The target is large ribosomal subunit protein uL18 from Candidatus Berkelbacteria.

Target sequence: MTALERRMRIKTKLRHTVVGDAKRPRLTVFRSLNQVYAQLIDDATGKTLVAANSLKSSGSLSLKAKAVGTEIAKLAKDAKISTAVFDRAGFAYSGAVKALCEAAREAGLKI

Starting nanobody, numbered sequentially along the chain: DVQLVESGGGLVQPGGSLRLSCAASESIFGINVLAWYRQGPGEQRELVAVIFRRGNTIYADSVKGRFTISRDNAKNMVYLLMSNLRPEDTAVYYCNRGDKDPWGQGTQVTVSS

Predicted structure:
């Protein structure tokens, strides 16, 4: 274990954490080279409220991310969820992750 | 660089169970994403399961309800508990930080009667 990694472990224990609930769930994103996955999580219960992915989509990762963002917002609306908080501890807010979040906002999810 | 070493594969009959292990060369405590992938003969590598540091998970539809990913930050280990194994689960299984080079050698799982 490097000294940097040990320091990051200590920092993680001390930093504040984004917390979601049923009313304002936590939006998490997983990005691979070819696919994007998104979840809205209720941290109070540990449940995933809605989820979407790009497995049936084609095109660039950016286009897939936009499709997933639009779909997660639609699923949220159907589940009576209008707001979410983006989980900054995951993937950086750039590229496909940013495209996903912007598409979700355009489709009506307040992030 | 964190090196991840897979182990625990083997030959198992359909319906059987197996637990795969992934040992990290460095602490995994601060690593947000750890995942299992698999690659069958002549197939592309596919995502099997993801576990985030905060415990939420993603599973491929083909393994939901049968496989469980877990992480033990104190032991620097990631696990994949596989139950009710089927011949189509036959593959080399890899542990990774989310499609990032380098990849380990993997561990072979063979499900056959």

All structures and outcomes here are computed by a predictive model rather than measured.

The first mutant is F52L, in CDR2 of the nanobody, where the phenylalanine rests against the target's F30. It ranks worse than the starting design, which remains the template. L52 only grazes target T28 and F30, and a new salt bridge from binder R54 to target D87 does not compensate. Leucine probably lacks the reach and flat face that let one ring cover another.

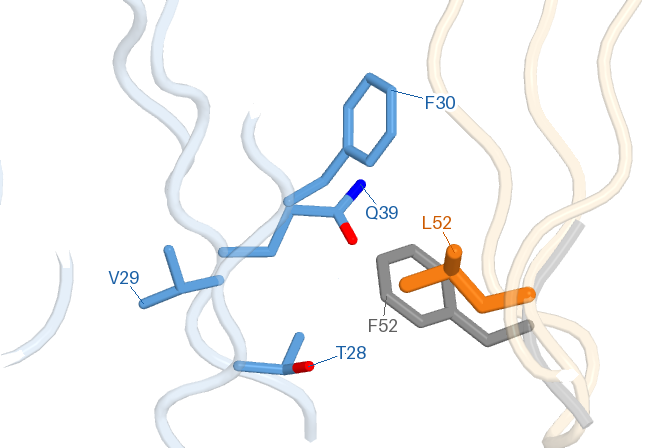
F52L near target T28, F30 and Q39, with the old side chain in gray, the new one in orange and target residues in blue. Each close-up shows one of several predicted models, with close polar atoms joined by dashes; the text goes by what most predictions agree on, which may be fewer bonds.

R53Y+I58R alters CDR2 at R53, which has no steady contact, and I58, which lies against target F30, Y37 and Q39. The mutant ranks far worse, and the model cannot place it with confidence. A charged arginine may suit that largely aromatic patch poorly, though the tyrosine could also be responsible.

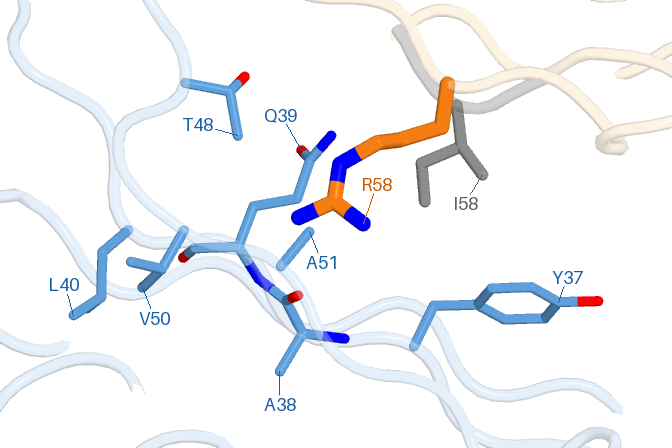
I58R overlaid on the template's pose, near target Y37, Q39 and L40.

Next comes R53K+R54E. Binder R54 touches target T17, hydrogen-bonds to the backbone of V18 and forms a salt bridge with D43, while lying close to the like-charged R26. This pair ranks far worse and yields no reliable pose. The lysine keeps its position positive, so the likelier cause is the glutamate, which would face the acidic target residues D43 and D87.

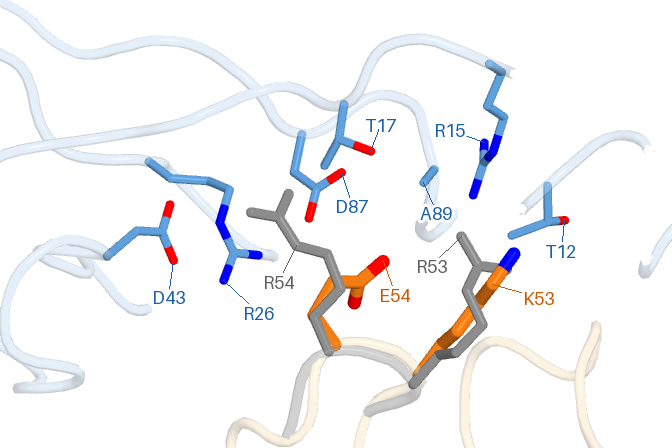
R53K+R54E overlaid on the template's pose, near target T17, R26, D43 and D87.

F29A+R54S shortens the same arginine along with F29, a CDR1 residue that makes no regular contact with the target. The ranking is far worse, with the placement uncertain. Serine is probably too short to reach the target's V18 backbone, although this mutant cannot separate that from the loss of the ring.

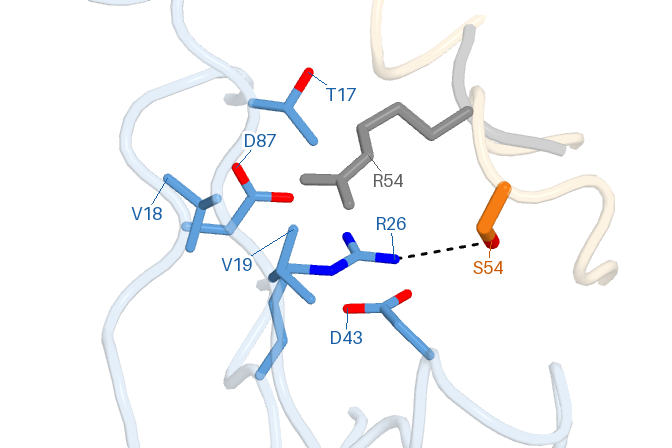
R54S near target T17, V18, R26 and D43.

L34M changes a CDR1 residue that has no steady contact with the target. It ranks better and becomes the template. M34 has no such contact either, so the interface does not explain the gain. The flexible methionine may adjust the packing beneath the binding loops.

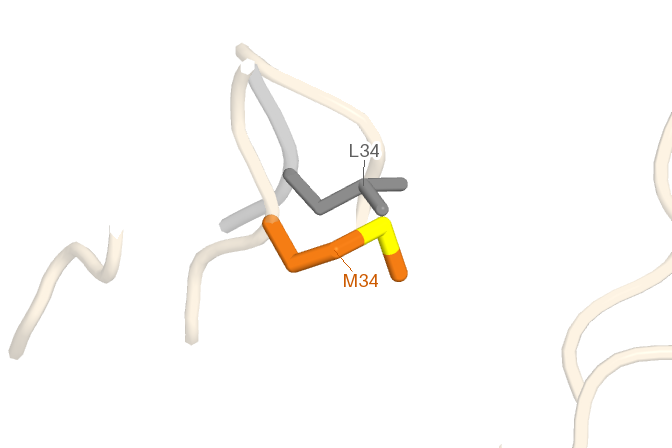
L34M, with no target residue close enough to be drawn.

R54Q+N56Y replaces the arginine that links to target V18 and D43, together with N56 of CDR2, which hydrogen-bonds to target Q39 and touches I41. Against the new template it ranks far worse, and no dependable pose emerges. Tyrosine may be too bulky for the asparagine's place, but the salt bridge is removed at the same time.

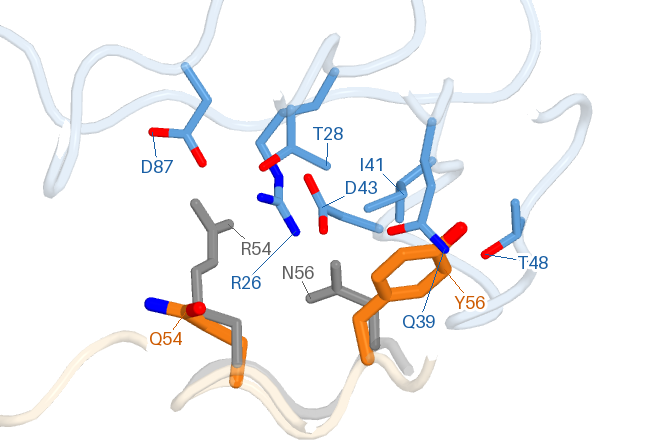
R54Q+N56Y overlaid on the template's pose, near target R26, Q39, I41 and D43.

R54Y+I58F puts rings in place of R54, beside target V18, R26 and D43, and I58, against target F30, Y37 and Q39. It too ranks far worse, without a trustworthy placement. Either ring could be at fault: tyrosine lacks arginine's flexibility in a polar site, and phenylalanine may crowd the target's aromatic residues.

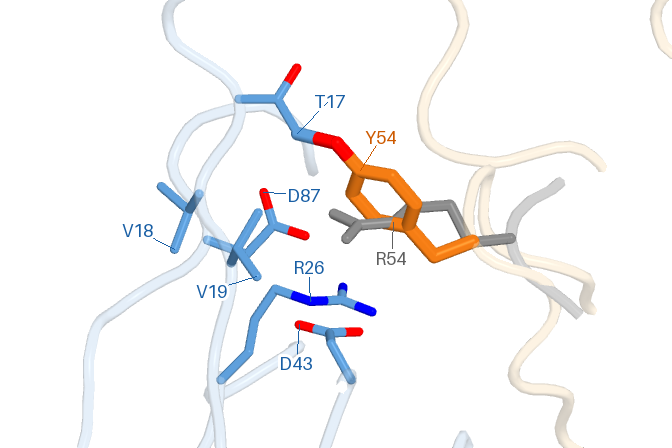
R54Y near target V18, R26, D43 and D87.

V33L+R54T enlarges a CDR1 valine that touches target F30 and shortens the arginine that reaches target V18 and D43. The result ranks far worse, and the model finds no convincing complex. Threonine probably falls short of the arginine's partners, while leucine may take up too much room beside F30.

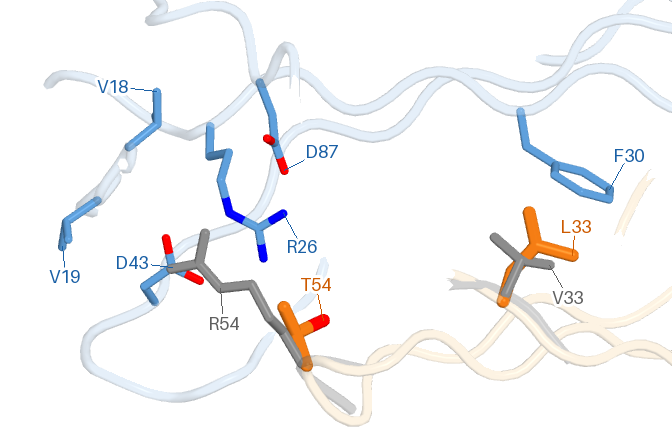
V33L+R54T overlaid on the template's pose, near target V18, R26, F30 and D43.

N32L+V33L stays within CDR1, where N32 brushes target A89 and G90 and V33 meets target F30. This mutant ranks far worse. L32 remains at the margin, L33 contacts both F30 and F91 of the target, and binder D99 loses its contact with target L33. Extra bulk may shift the nanobody, a reading that fits both V33L mutants but is isolated by neither.

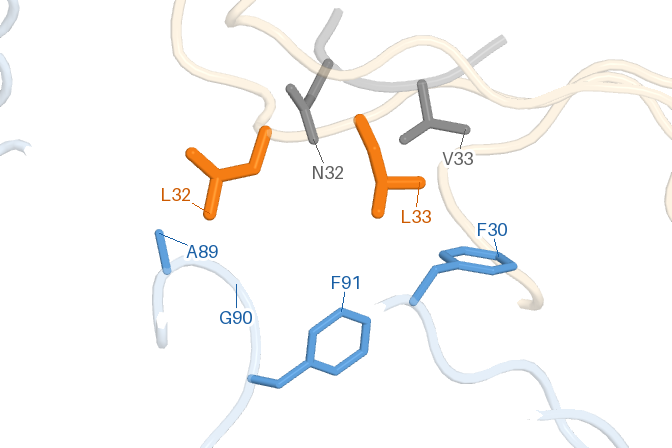
N32L+V33L near target F30, A89, G90 and F91.

V50I adds a single methyl group to a CDR2 residue that sits against target F30. The mutant ranks far worse. Binder I50 still touches the ring, but binder L47 and I58 both lose it. The space around F30 appears tightly fitted, so that a slightly larger side chain holds its neighbors away.

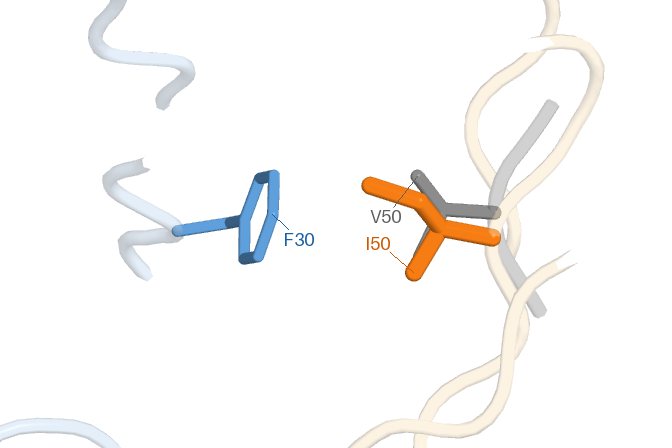
V50I beside target F30.

G98H gives a side chain to a CDR3 glycine that skims target F30, R31 and S32. It ranks worse, even though H98 now lies against target F30 and F91. The contacts do not account for the drop, but the ring may be awkward to fit or its polar atoms costly to bury.

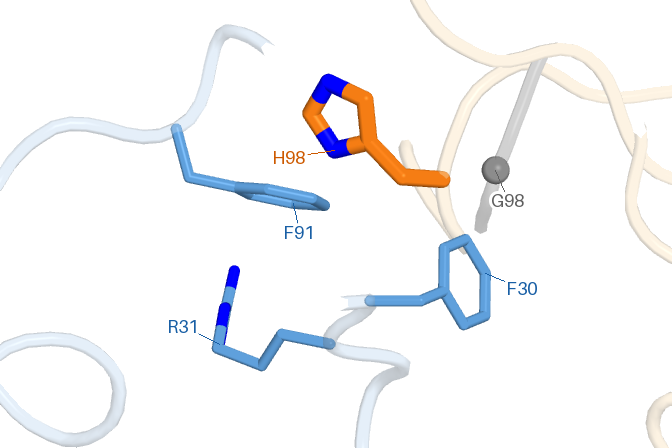
G98H near target F30, R31 and F91.

V33S+R54Q makes the valine at target F30 smaller and polar, and neutralizes the arginine that meets target V18, R26 and D43. The pair ranks better and is carried forward with L34M as the template. S33 still touches F30. Q54 gives up the salt bridge but keeps the hydrogen bond to the V18 backbone and lies against T17 and R26.

Elsewhere, binder F52 gains contact with target T28, binder R53 hydrogen-bonds to target T17 and binder N56 to target R26, while binder I58 leaves F30. Less bulk at 33 and less repulsion at 54 could each help CDR2 settle. Since R54Q also appeared with N56Y, the tyrosine now looks the likelier problem in that mutant.

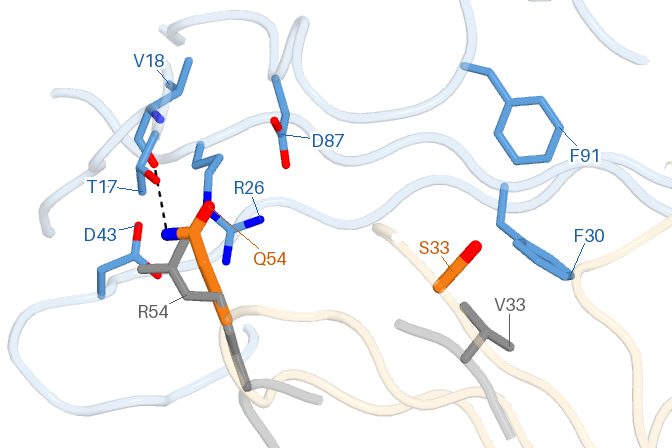
V33S+R54Q near target T17, V18, R26, F30 and D43.

N56V replaces the asparagine that now hydrogen-bonds to target R26 and Q39 and touches I41. It ranks far worse than the template. V56 keeps only the I41 contact, and the hydrogen bonds from binder Q54 to the target's V18 backbone and from the binder's T57 backbone to target Q39 also disappear. An amide can both donate and accept hydrogen bonds, and here it seems to hold the surrounding loop in place.

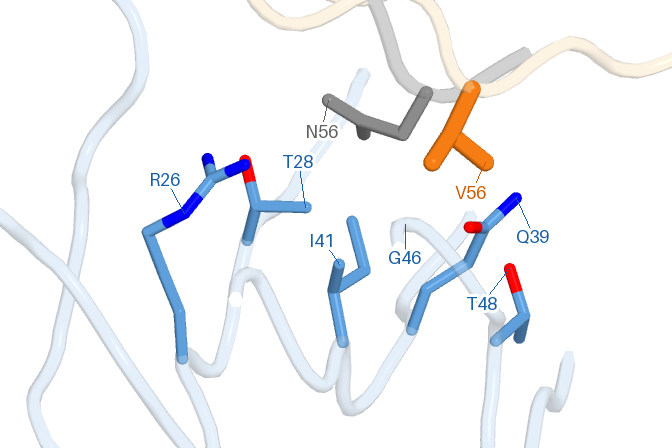
N56V near target R26, Q39 and I41.

F29A+Q54R trims the noncontacting F29 and restores arginine where Q54 meets target T17, V18 and R26. The ranking is about the same, and the template stays. R54 keeps the V18 bond and recovers the D43 salt bridge, but it again sits by the positive R26, and the bonds from binder R53 to target T17 and binder N56 to target R26 are lost.

These effects may cancel. Unless F29A masks a difference, the result points toward V33S as the source of the earlier gain, and toward the serine as the trouble in F29A+R54S.

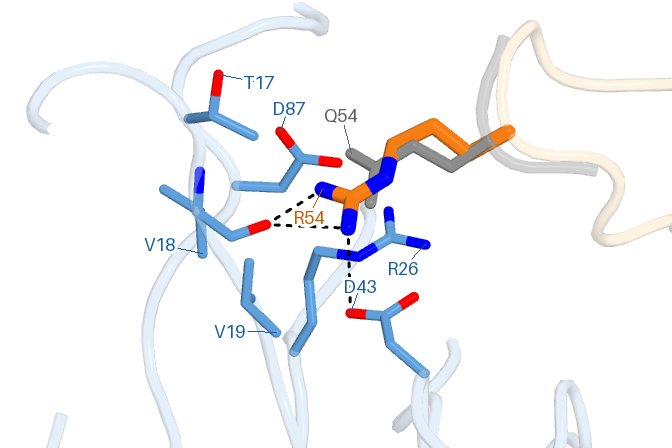
Q54R near target V18, R26, D43 and D87.

R53Y+N56E changes R53, hydrogen-bonded to target T17, and N56, which contacts target R26, Q39 and I41. This combination ranks far worse. Y53 scarcely reaches T17. E56 forms a salt bridge with R26 and still touches I41, but neither it nor the binder's T57 backbone bonds to Q39. Binder K100 picks up contacts with target G90 and F91. As with N56V, losing the Q39 bonds may be the main cost, although R53Y could contribute.

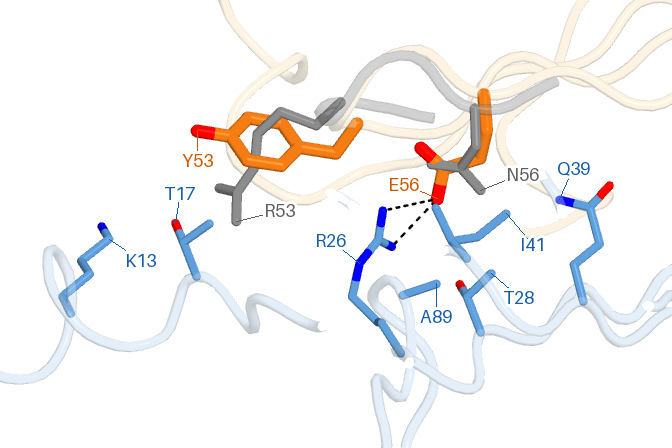
R53Y+N56E near target T17, R26, Q39 and I41.

F52N+T57A removes the ring that covers target T28 and F30 and shortens the CDR2 threonine whose backbone bonds to target Q39. It ranks far worse, leaving the pose unresolved. Alanine retains the backbone atoms needed for that bond, so the missing ring is the stronger suspect, in keeping with F52L.

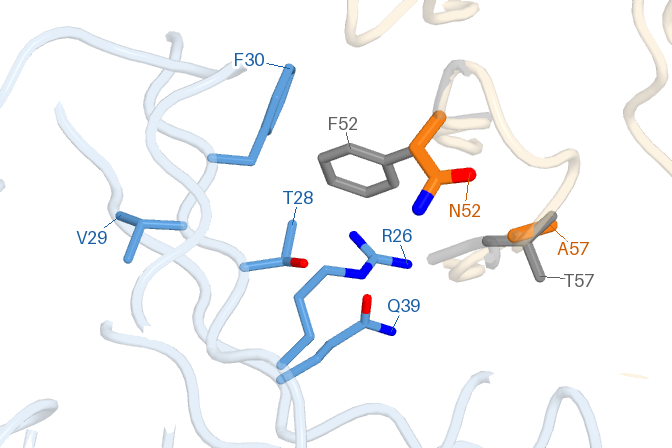
F52N+T57A overlaid on the template's pose, near target T28, F30 and Q39.

S33D places a negative charge where the serine touches target F30. The mutant ranks worse. D33 keeps that contact and binder D99 gains a hydrogen bond to target S32, but binder R53 loses its bond to target T17. A carboxylate is probably harder than a hydroxyl to shield from water next to an aromatic ring.

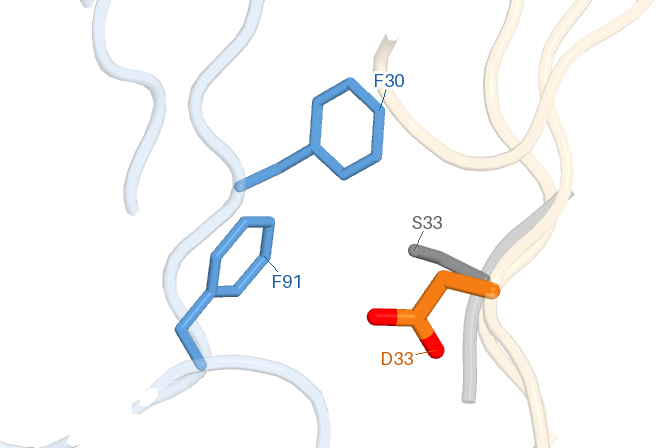
S33D near target F30 and F91.

G98N returns to the CDR3 glycine, which lightly touches target F30 and S32. Its ranking is essentially unchanged, so the template is kept. N98 lies against target F30 and F91, as histidine did on an earlier template. The smaller amide may fit more easily, but with neither residue does the added contact bring a gain.

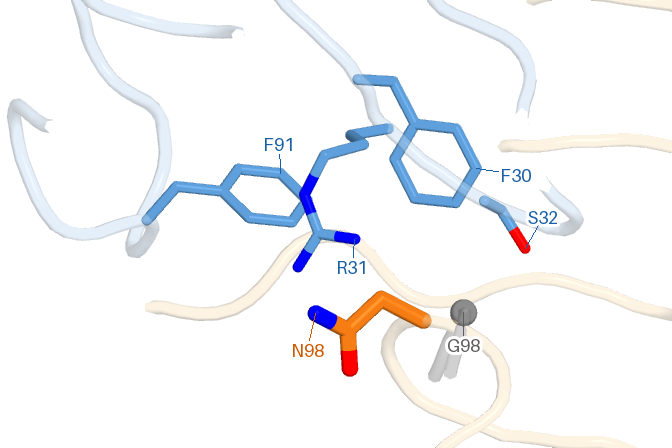
G98N near target F30, S32 and F91.

The best design overall is V33S+L34M+R54Q, which ranks far better than the starting nanobody and has a confidently predicted interface.

Final sequence: DVQLVESGGGLVQPGGSLRLSCAASESIFGINSMAWYRQGPGEQRELVAVIFRQGNTIYADSVKGRFTISRDNAKNMVYLLMSNLRPEDTAVYYCNRGDKDPWGQGTQVTVSS

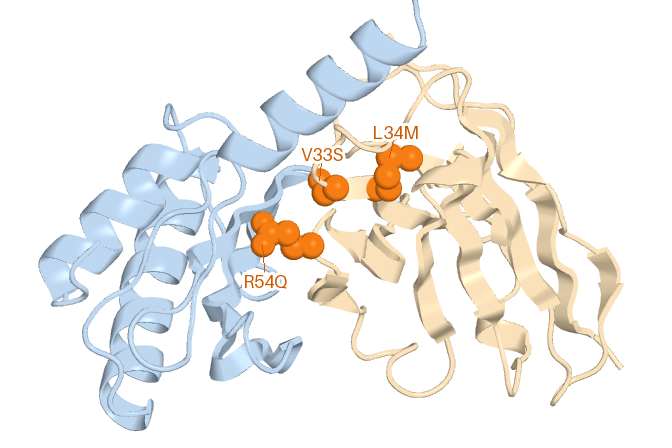
The final complex, with the target in pale blue, the binder in pale orange and the side chains that differ from the start as orange spheres.

The predictions favor a binder that fits closely around the target's F30. Binder S33, L47, V50 and F52 surround this ring, with an aromatic side chain preferred at 52, valine over isoleucine at 50, and a small, uncharged residue at 33. Binder L47 and I58 cover target Y37, and the nanobody's own framework Y37 touches target S32 and L33 and hydrogen-bonds to S32. Methionine is favored at binder position 34, apparently for indirect reasons.

Beside the aromatic patch, the predictions favor polar CDR2 residues. Binder N56 hydrogen-bonds to target R26 and Q39, supported by the bond from the binder's T57 backbone to Q39, and every mutant replacing this asparagine ranks far worse. Binder position 54 appears to need a long, flexible hydrogen-bond donor that reaches the target's V18 backbone. Glutamine and arginine both serve, so the salt bridge to target D43 seems optional.

The changes to avoid are extra bulk at binder positions 33 and 50, a charge at 33, loss of the ring at 52 and anything that breaks the bonds to target Q39. Short, acidic or aromatic residues at 54, arginine or phenylalanine at 58, and tyrosine at 53 also look unfavorable, though each was tried only in combination. None of the mutants that reach toward target F91 ranks better, so the predictions give more reason to preserve the fit around F30 and the CDR2 hydrogen bonds than to widen the interface in that direction.